Client: The target is a WXG100 family type VII secretion target from Actinoalloteichus.

Target sequence: MSDNINYVYPKIAEGINIMRNSARGIQASVDGLRSDTQRQLASFDGEAANAYGSKSSLVTQAFASANNTLNNAATAIESAADNLQRQDRASAGGF

Starting minibinder: SKALAKAIRELGEEGAEEFLALPGLSEEQKKKEADEIGERFKKMADFIEDLPEDLAGKDAEEKVKENRAQLAELRS

This is the structural model for those sequences.
Amino acid sequence: MSDNINYVYPKIAEGINIMRNSARGIQASVDGLRSDTQRQLASFDGEAANAYGSKSSLVTQAFASANNTLNNAATAIESAADNLQRQDRASAGGF
Amino acid sequence: SKALAKAIRELGEEGAEEFLALPGLSEEQKKKEADEIGERFKKMADFIEDLPEDLAGKDAEEKVKENRAQLAELRS
């Protein structure tokens, strides 16, 4: 819900919420993978543990970066919608 | 934006494949995590596909392409 687009762009506000909820869910999956990695390392021998830990770390790092990118996209969309709504108000008010 | 939506959809599919490739997790856990990640990316792509190009911006598309390159590096 945005203070600046609460009636004209309801689909945009809904989409921003979907993007942010999805990013939160992806972060939860990344956190779960890290936790599972810690548990699985206790059950592997040294070579398997090193290979699993390295691959898991790279996967979680890539998804953390992707998740940050998706959050930035949601913020950019929100800012663009706010600017468009401001232009509409300025046009209507004669500013 | 069709271009950004396509890139995000492909990022989710590539990420799900990397989860499925991880050793040590049960196949049931892998499938669950892969399905959840794919579904979340798909929902975002569906919304973004309908957005005007002016709202989506080229910066987001370029960053998604960078993240796809990072995932592709994991396969090598």

Consultant: Every structure and outcome here is a computed prediction, with no lab measurement behind it.

Client: Would you expect the binder edits F41I/F47D to loosen its hold?

Consultant: Yes, the predicted hold loosens. Both remove aromatic rings from the binder's second helix, but neither this variant nor the start has a reliable placement, so contacts cannot explain it. The start remains the best design so far.

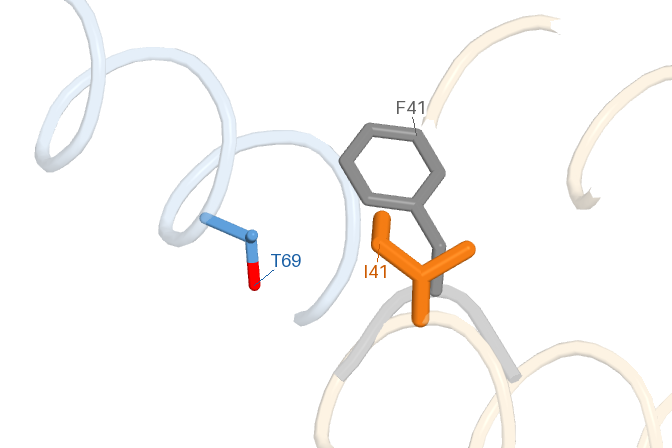
F41I near target T69, with the old binder laid onto the new pose: old side chain gray, new orange, target residues blue. These views use one predicted model apiece and draw its polar contacts as dashes; only those that persist from model to model count as bonds in the text.

Client: Is it a worse binder after L55F/G57P/L74H?

Consultant: No, it is predicted to bind far better, and now settles into place. In a binder loop, F55 nestles among target V8, I12, A80, A81 and L84, while P57 rests on target A73, A76 and I77. H74, in the third helix, meets target L58. The ring may fill a hydrophobic patch while proline stiffens the loop, though credit cannot be divided. This becomes the best design so far.

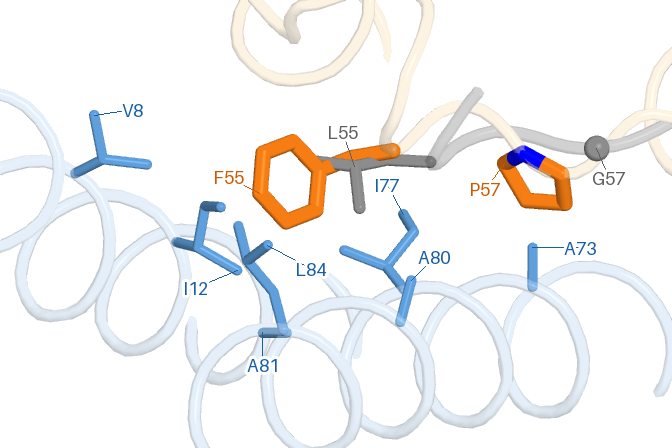
L55F/G57P with target V8, I12, A73, I77, A80, A81 and L84.

Client: Does the I37L/K43R variant hold on as well as that design?

Consultant: No, its predicted hold is far weaker. In the second helix, L37 keeps isoleucine's contacts with target S29 and F63 and adds I26, while R43, like lysine, only grazes the target. Elsewhere, hydrogen bonds to target D36 and S65 vanish, and binder F19 leaves target S29, suggesting a disturbed fit.

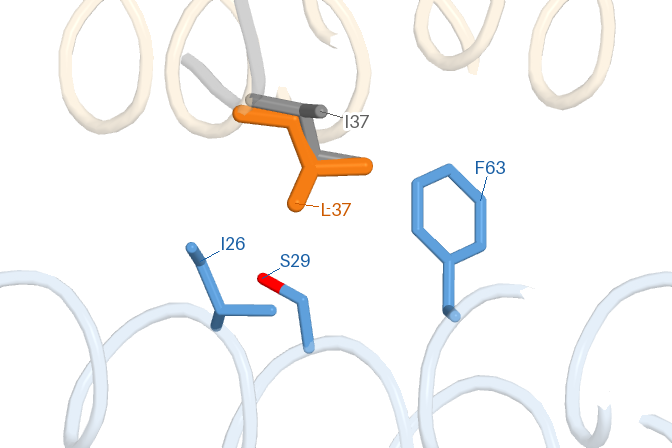
I37L with target I26, S29 and F63.

Client: Is P23L/I37W/N67W predicted to strengthen or weaken binding?

Consultant: To weaken it greatly, leaving no dependable pose. Binder P23 lay against target Y52, I37 against target S29 and F63, and N67 hydrogen-bonded to target S65 and T69. The tryptophans may be too bulky, and one displaces a well-placed polar group.

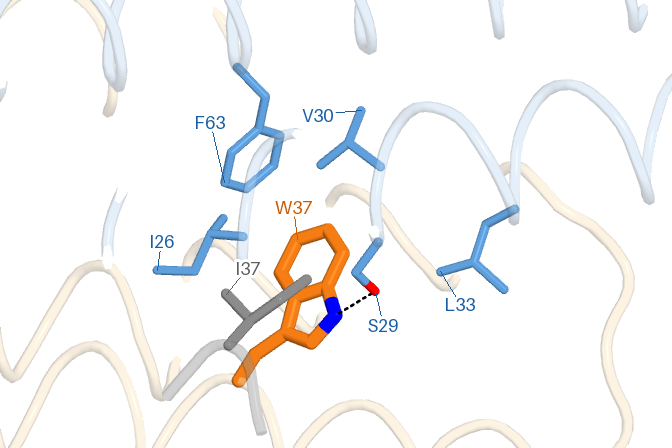
I37W with target I26, S29, V30, L33 and F63.

Client: With P23W/R40S/F47Q, would the binder hold more firmly?

Consultant: No, far less firmly in the prediction, with its position uncertain. Besides replacing the loop proline, this shortens binder R40, which lay along target S22, G25 and I26. It also puts polar glutamine where F47 covered target I12, G15 and M19, probably a poor match for that nonpolar surface.

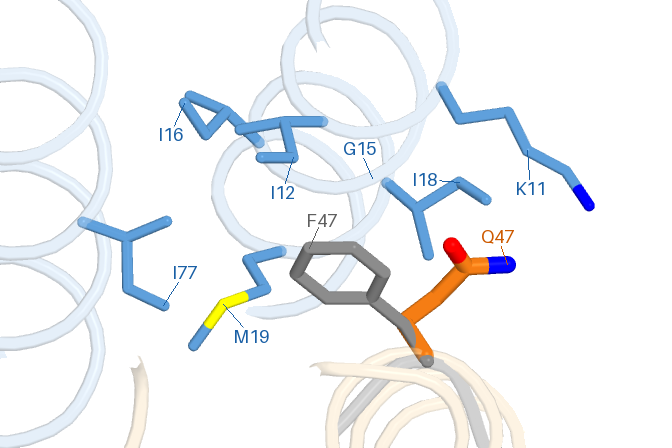
F47Q laid onto the earlier design's pose, with target I12, G15 and M19.

Client: Would you expect R40K/L51M to loosen the hold?

Consultant: Yes, the predicted hold loosens sharply and the pose becomes unreliable. Lysine keeps the charge of binder R40 but lacks its flat guanidinium group. Methionine is more flexible than the loop leucine that touched target I77. Either could matter.

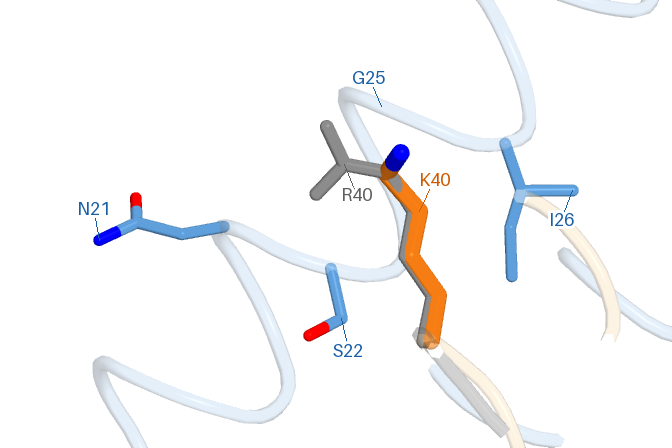
R40K with target N21, S22, G25 and I26.

Client: Is it a worse binder after L25A/F55A?

Consultant: Yes, far worse by prediction, with no settled placement. Binder L25 leaned on target L33 and D36, and F55 filled the patch around target V8, I12 and L84. Alanine probably leaves both loops too little surface to bury.

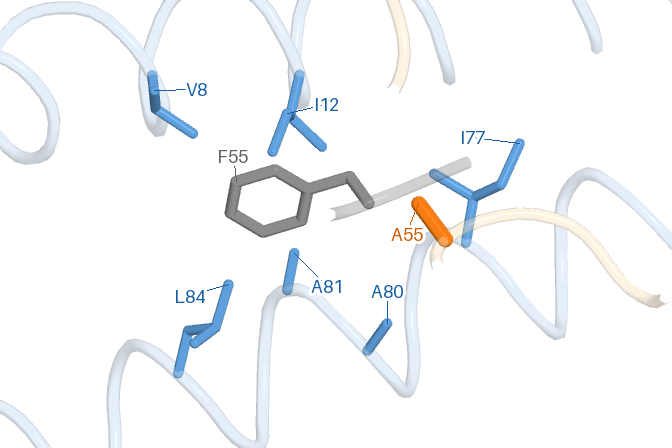
F55A with target V8, I12, I77, A80, A81 and L84.

Client: Does E18S/P23D/K63Y hold on as well as the best design so far?

Consultant: Yes, about as well in the prediction. D23 still lies against target Y52 and adds a backbone hydrogen bond to it. S18 gives up a faint touch on target V59, Y63 skims target T69 as lysine did, and binder Q70 leaves target A62. These positions seem tolerant, but the edits are not kept.

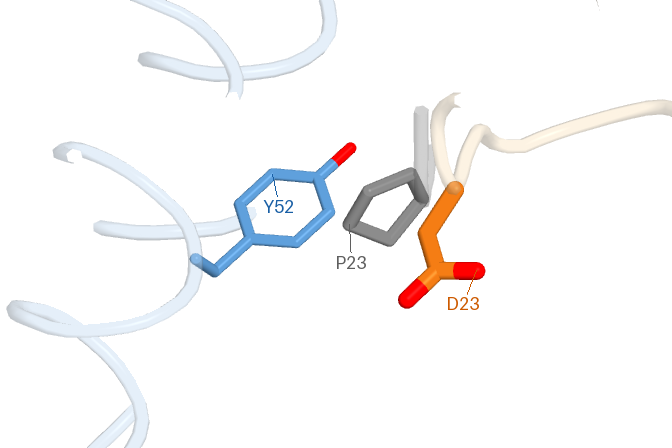
P23D with target Y52.

Client: Is F19L/R40K/L51I predicted to strengthen or weaken binding?

Consultant: To weaken it greatly. In the first helix, F19 spanned target S29, V30 and L33, whereas leucine reaches only L33. K40 and I51 keep their predecessors' partners. Target D36 trades its backbone hydrogen bond with binder L25 for a bond with binder Q29, and binder P57 leaves target I77. The lost ring is a plausible cause, though not isolated.

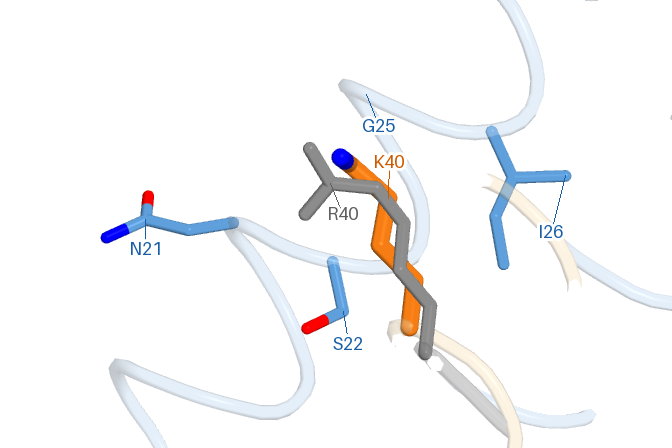
R40K with target N21, S22, G25 and I26.

Client: With L11I/L25F/F41Y, would the binder hold more firmly?

Consultant: No, the predicted hold is about the same. F25 preserves leucine's contacts and adds target G32. Y41 stays on target I26 and L70 and hydrogen-bonds to the target's N67, while I11 remains peripheral. The binder's own N67 loses its bond to target S65, so gains and losses may cancel. The best design so far stands.

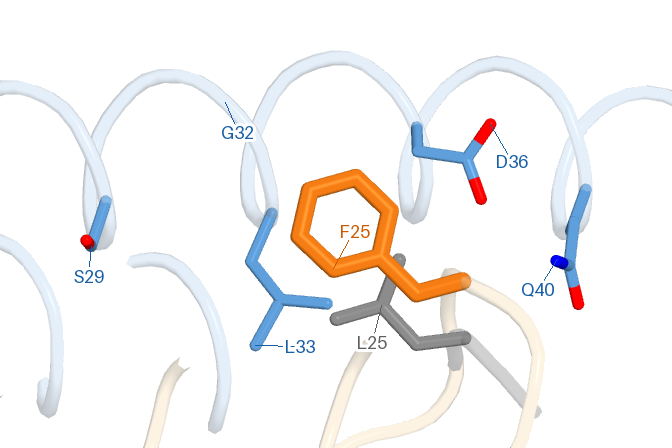
L25F with target S29, G32, L33, D36 and Q40.

Client: Would you expect F19D/F41E to loosen the hold?

Consultant: Yes, drastically, and the prediction cannot place the binder with confidence. The rings covered target V30 and L33, and I26 and L70, respectively. Burying carboxylates against such greasy side chains would cost them their water without supplying a partner.

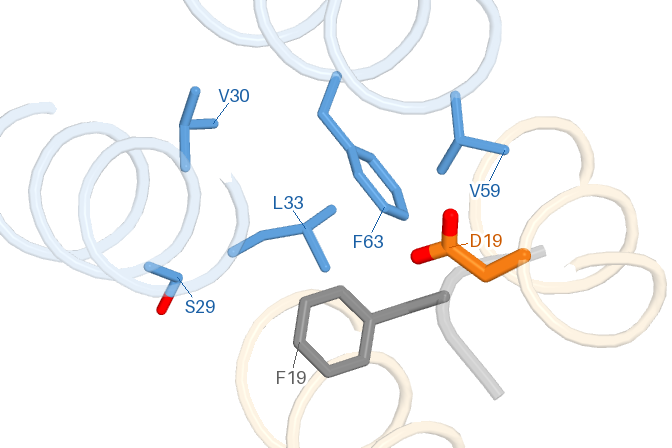
F19D with target S29, V30, L33, V59 and F63.

Client: Is it a worse binder after I37Q/R40Y/M44F?

Consultant: Yes, it is predicted to be far worse, without a clear pose. All lie along the second helix. Flexible M44 fitted among target M19, S22 and L70. Rigid rings there and at binder position 40 may crowd the interface, while glutamine brings polarity beside target F63.

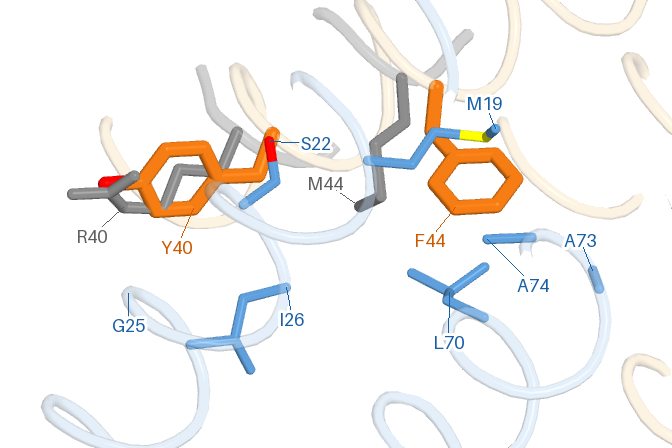
M44F/R40Y with target M19, S22, G25, I26 and L70.

Client: Does the F41V/F47T variant still hold on as well?

Consultant: No, the predicted hold is much weaker and the placement doubtful. These short, branched side chains probably cannot reach across target I26 and L70, or I12 and M19, as the rings did. Both also suit helices less well.

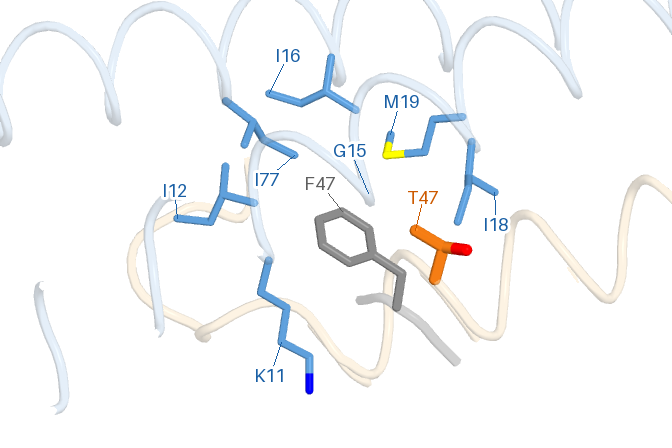
F47T with target I12, G15 and M19.

Client: Is M44I/F55A/Q70A predicted to strengthen or weaken binding?

Consultant: To weaken it greatly. I44 retains methionine's partners, but A55 loses target V8, I12 and A81 and only brushes I77, A80 and L84. A70 scarcely reaches target A62, and binder L25 loses its bond to target D36. The emptied patch around binder position 55 is the likeliest explanation.

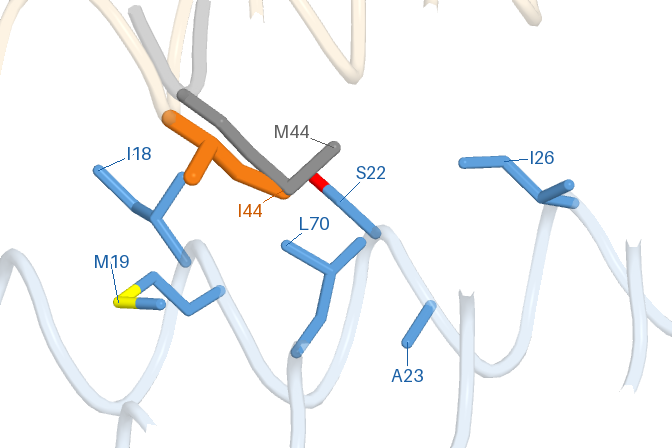
M44I with target M19, S22, I26 and L70.

Client: With F47M/I48V, would the binder hold more firmly?

Consultant: No, far less firmly by prediction, with no trustworthy pose. Binder F47 and I48 both pressed on target M19. The replacements stay hydrophobic, so size and shape seem to matter too. Target G15 has no side chain, which may leave a space best suited to a flat ring.

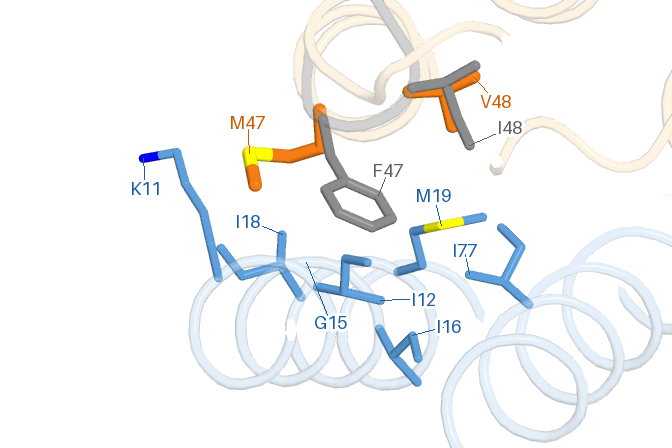
F47M/I48V with target I12, G15 and M19.

Client: Would you expect F19L/R40H/H74L to loosen the hold?

Consultant: Yes, the predicted hold is much looser, despite new contacts. H40 adds a hydrogen bond to target S22, and L74 gains target V59 and a backbone bond to target K55. But L19 swaps target S29 and V30 for F63, binder L22 and L25 leave target L33, and L25's bond to target D36 breaks. That loop's rearrangement may outweigh the gains.

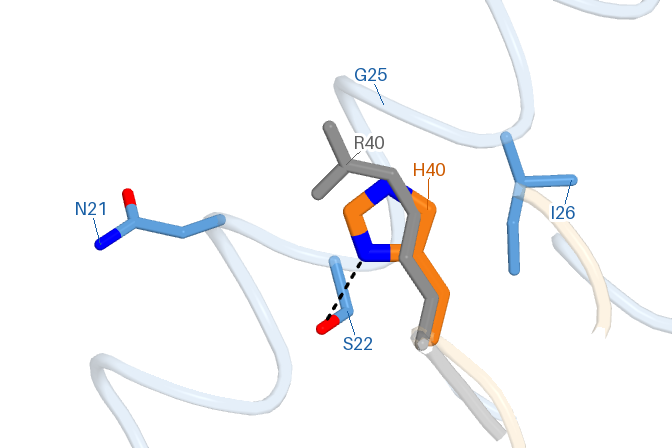
R40H with target N21, S22, G25 and I26.

Client: Is it a worse binder after A21Q/F55A/H74Y?

Consultant: Yes, far worse in the prediction, and its position is unresolved. Binder A21 had no lasting target contact, and H74 touched target L58. Every variant with F55A has fallen steeply, which points to the missing ring, although that edit never comes alone.

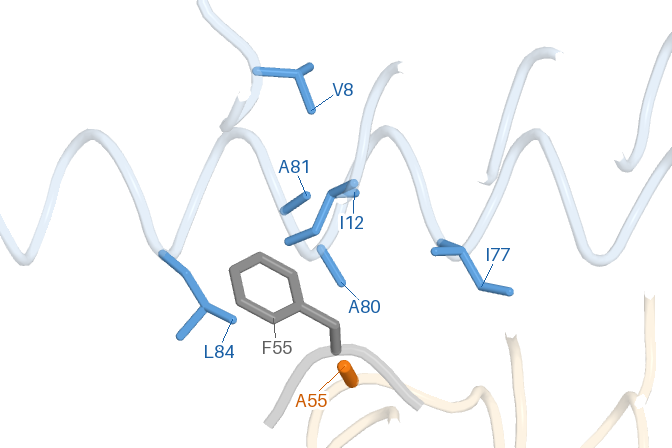
F55A with target V8, I12, I77, A80, A81 and L84.

Client: Does the F47L/F55W variant still hold on as well?

Consultant: No, it is predicted to hold far less well, with no secure placement. Leucine may underfill the space over target G15, or tryptophan may overfill the patch between target I12 and L84. The pair cannot tell us which.

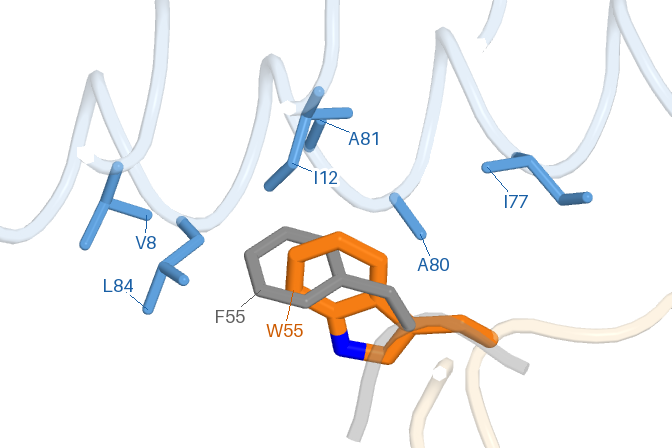
F55W with target V8, I12, I77, A80, A81 and L84.

Client: Is L71F/H74L predicted to strengthen or weaken binding?

Consultant: To strengthen it. In the third helix, F71 keeps leucine's contact with target A62 and reaches target F63. L74, restoring the starting residue, covers target V59 as well as L58. Binder P57 slips off target A76, but the broader hydrophobic contact probably compensates. Both edits are kept.

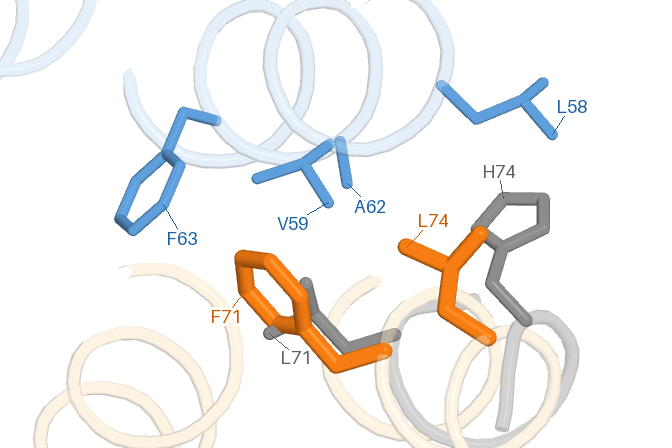
H74L/L71F with target L58, V59, A62 and F63.

Client: Which design is best overall?

Consultant: That one, which differs from the start by L55F/G57P/L71F. It is predicted to bind far better than the start, with a confidently modelled interface.

Final sequence: SKALAKAIRELGEEGAEEFLALPGLSEEQKKKEADEIGERFKKMADFIEDLPEDFAPKDAEEKVKENRAQFAELRS

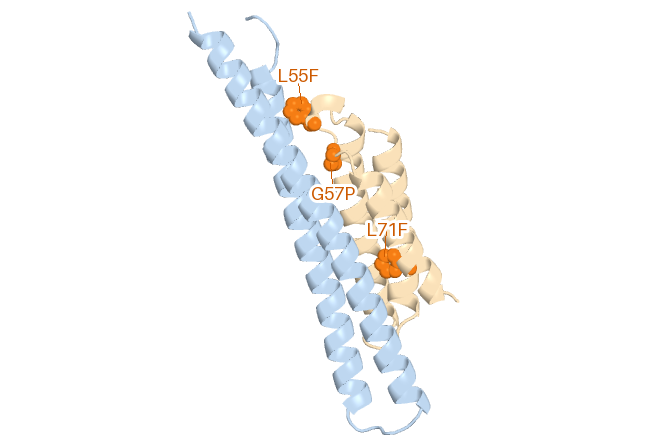
The final complex, target pale blue and binder pale orange, with side chains that differ from the start as orange spheres.

Client: What does this target want from a binder?

Consultant: The predictions favor a long hydrophobic face with closely fitted side chains, though edits always come in groups, so individual preferences are inferred. Phenylalanine suits binder position 55 against target V8, I12 and L84, position 47 over target G15 and M19, position 19 by target V30 and L33, and position 71 beside target F63. Position 41 accepts phenylalanine or tyrosine against target I26 and L70.

Between those rings, the favored binder keeps I37, R40, M44, I48, L51, P57 and L74. It also has leucine or phenylalanine at 25, with a backbone hydrogen bond to target D36, and N67 bonding to target S65 and T69. Binder positions 11, 18 and 63 look more forgiving.

The predictions argue against shrinking the rings, putting charges on the hydrophobic patches, or forcing tryptophan into fitted sites. Even conservative edits deserve caution along the second helix, and extra hydrogen bonds need not improve predicted binding.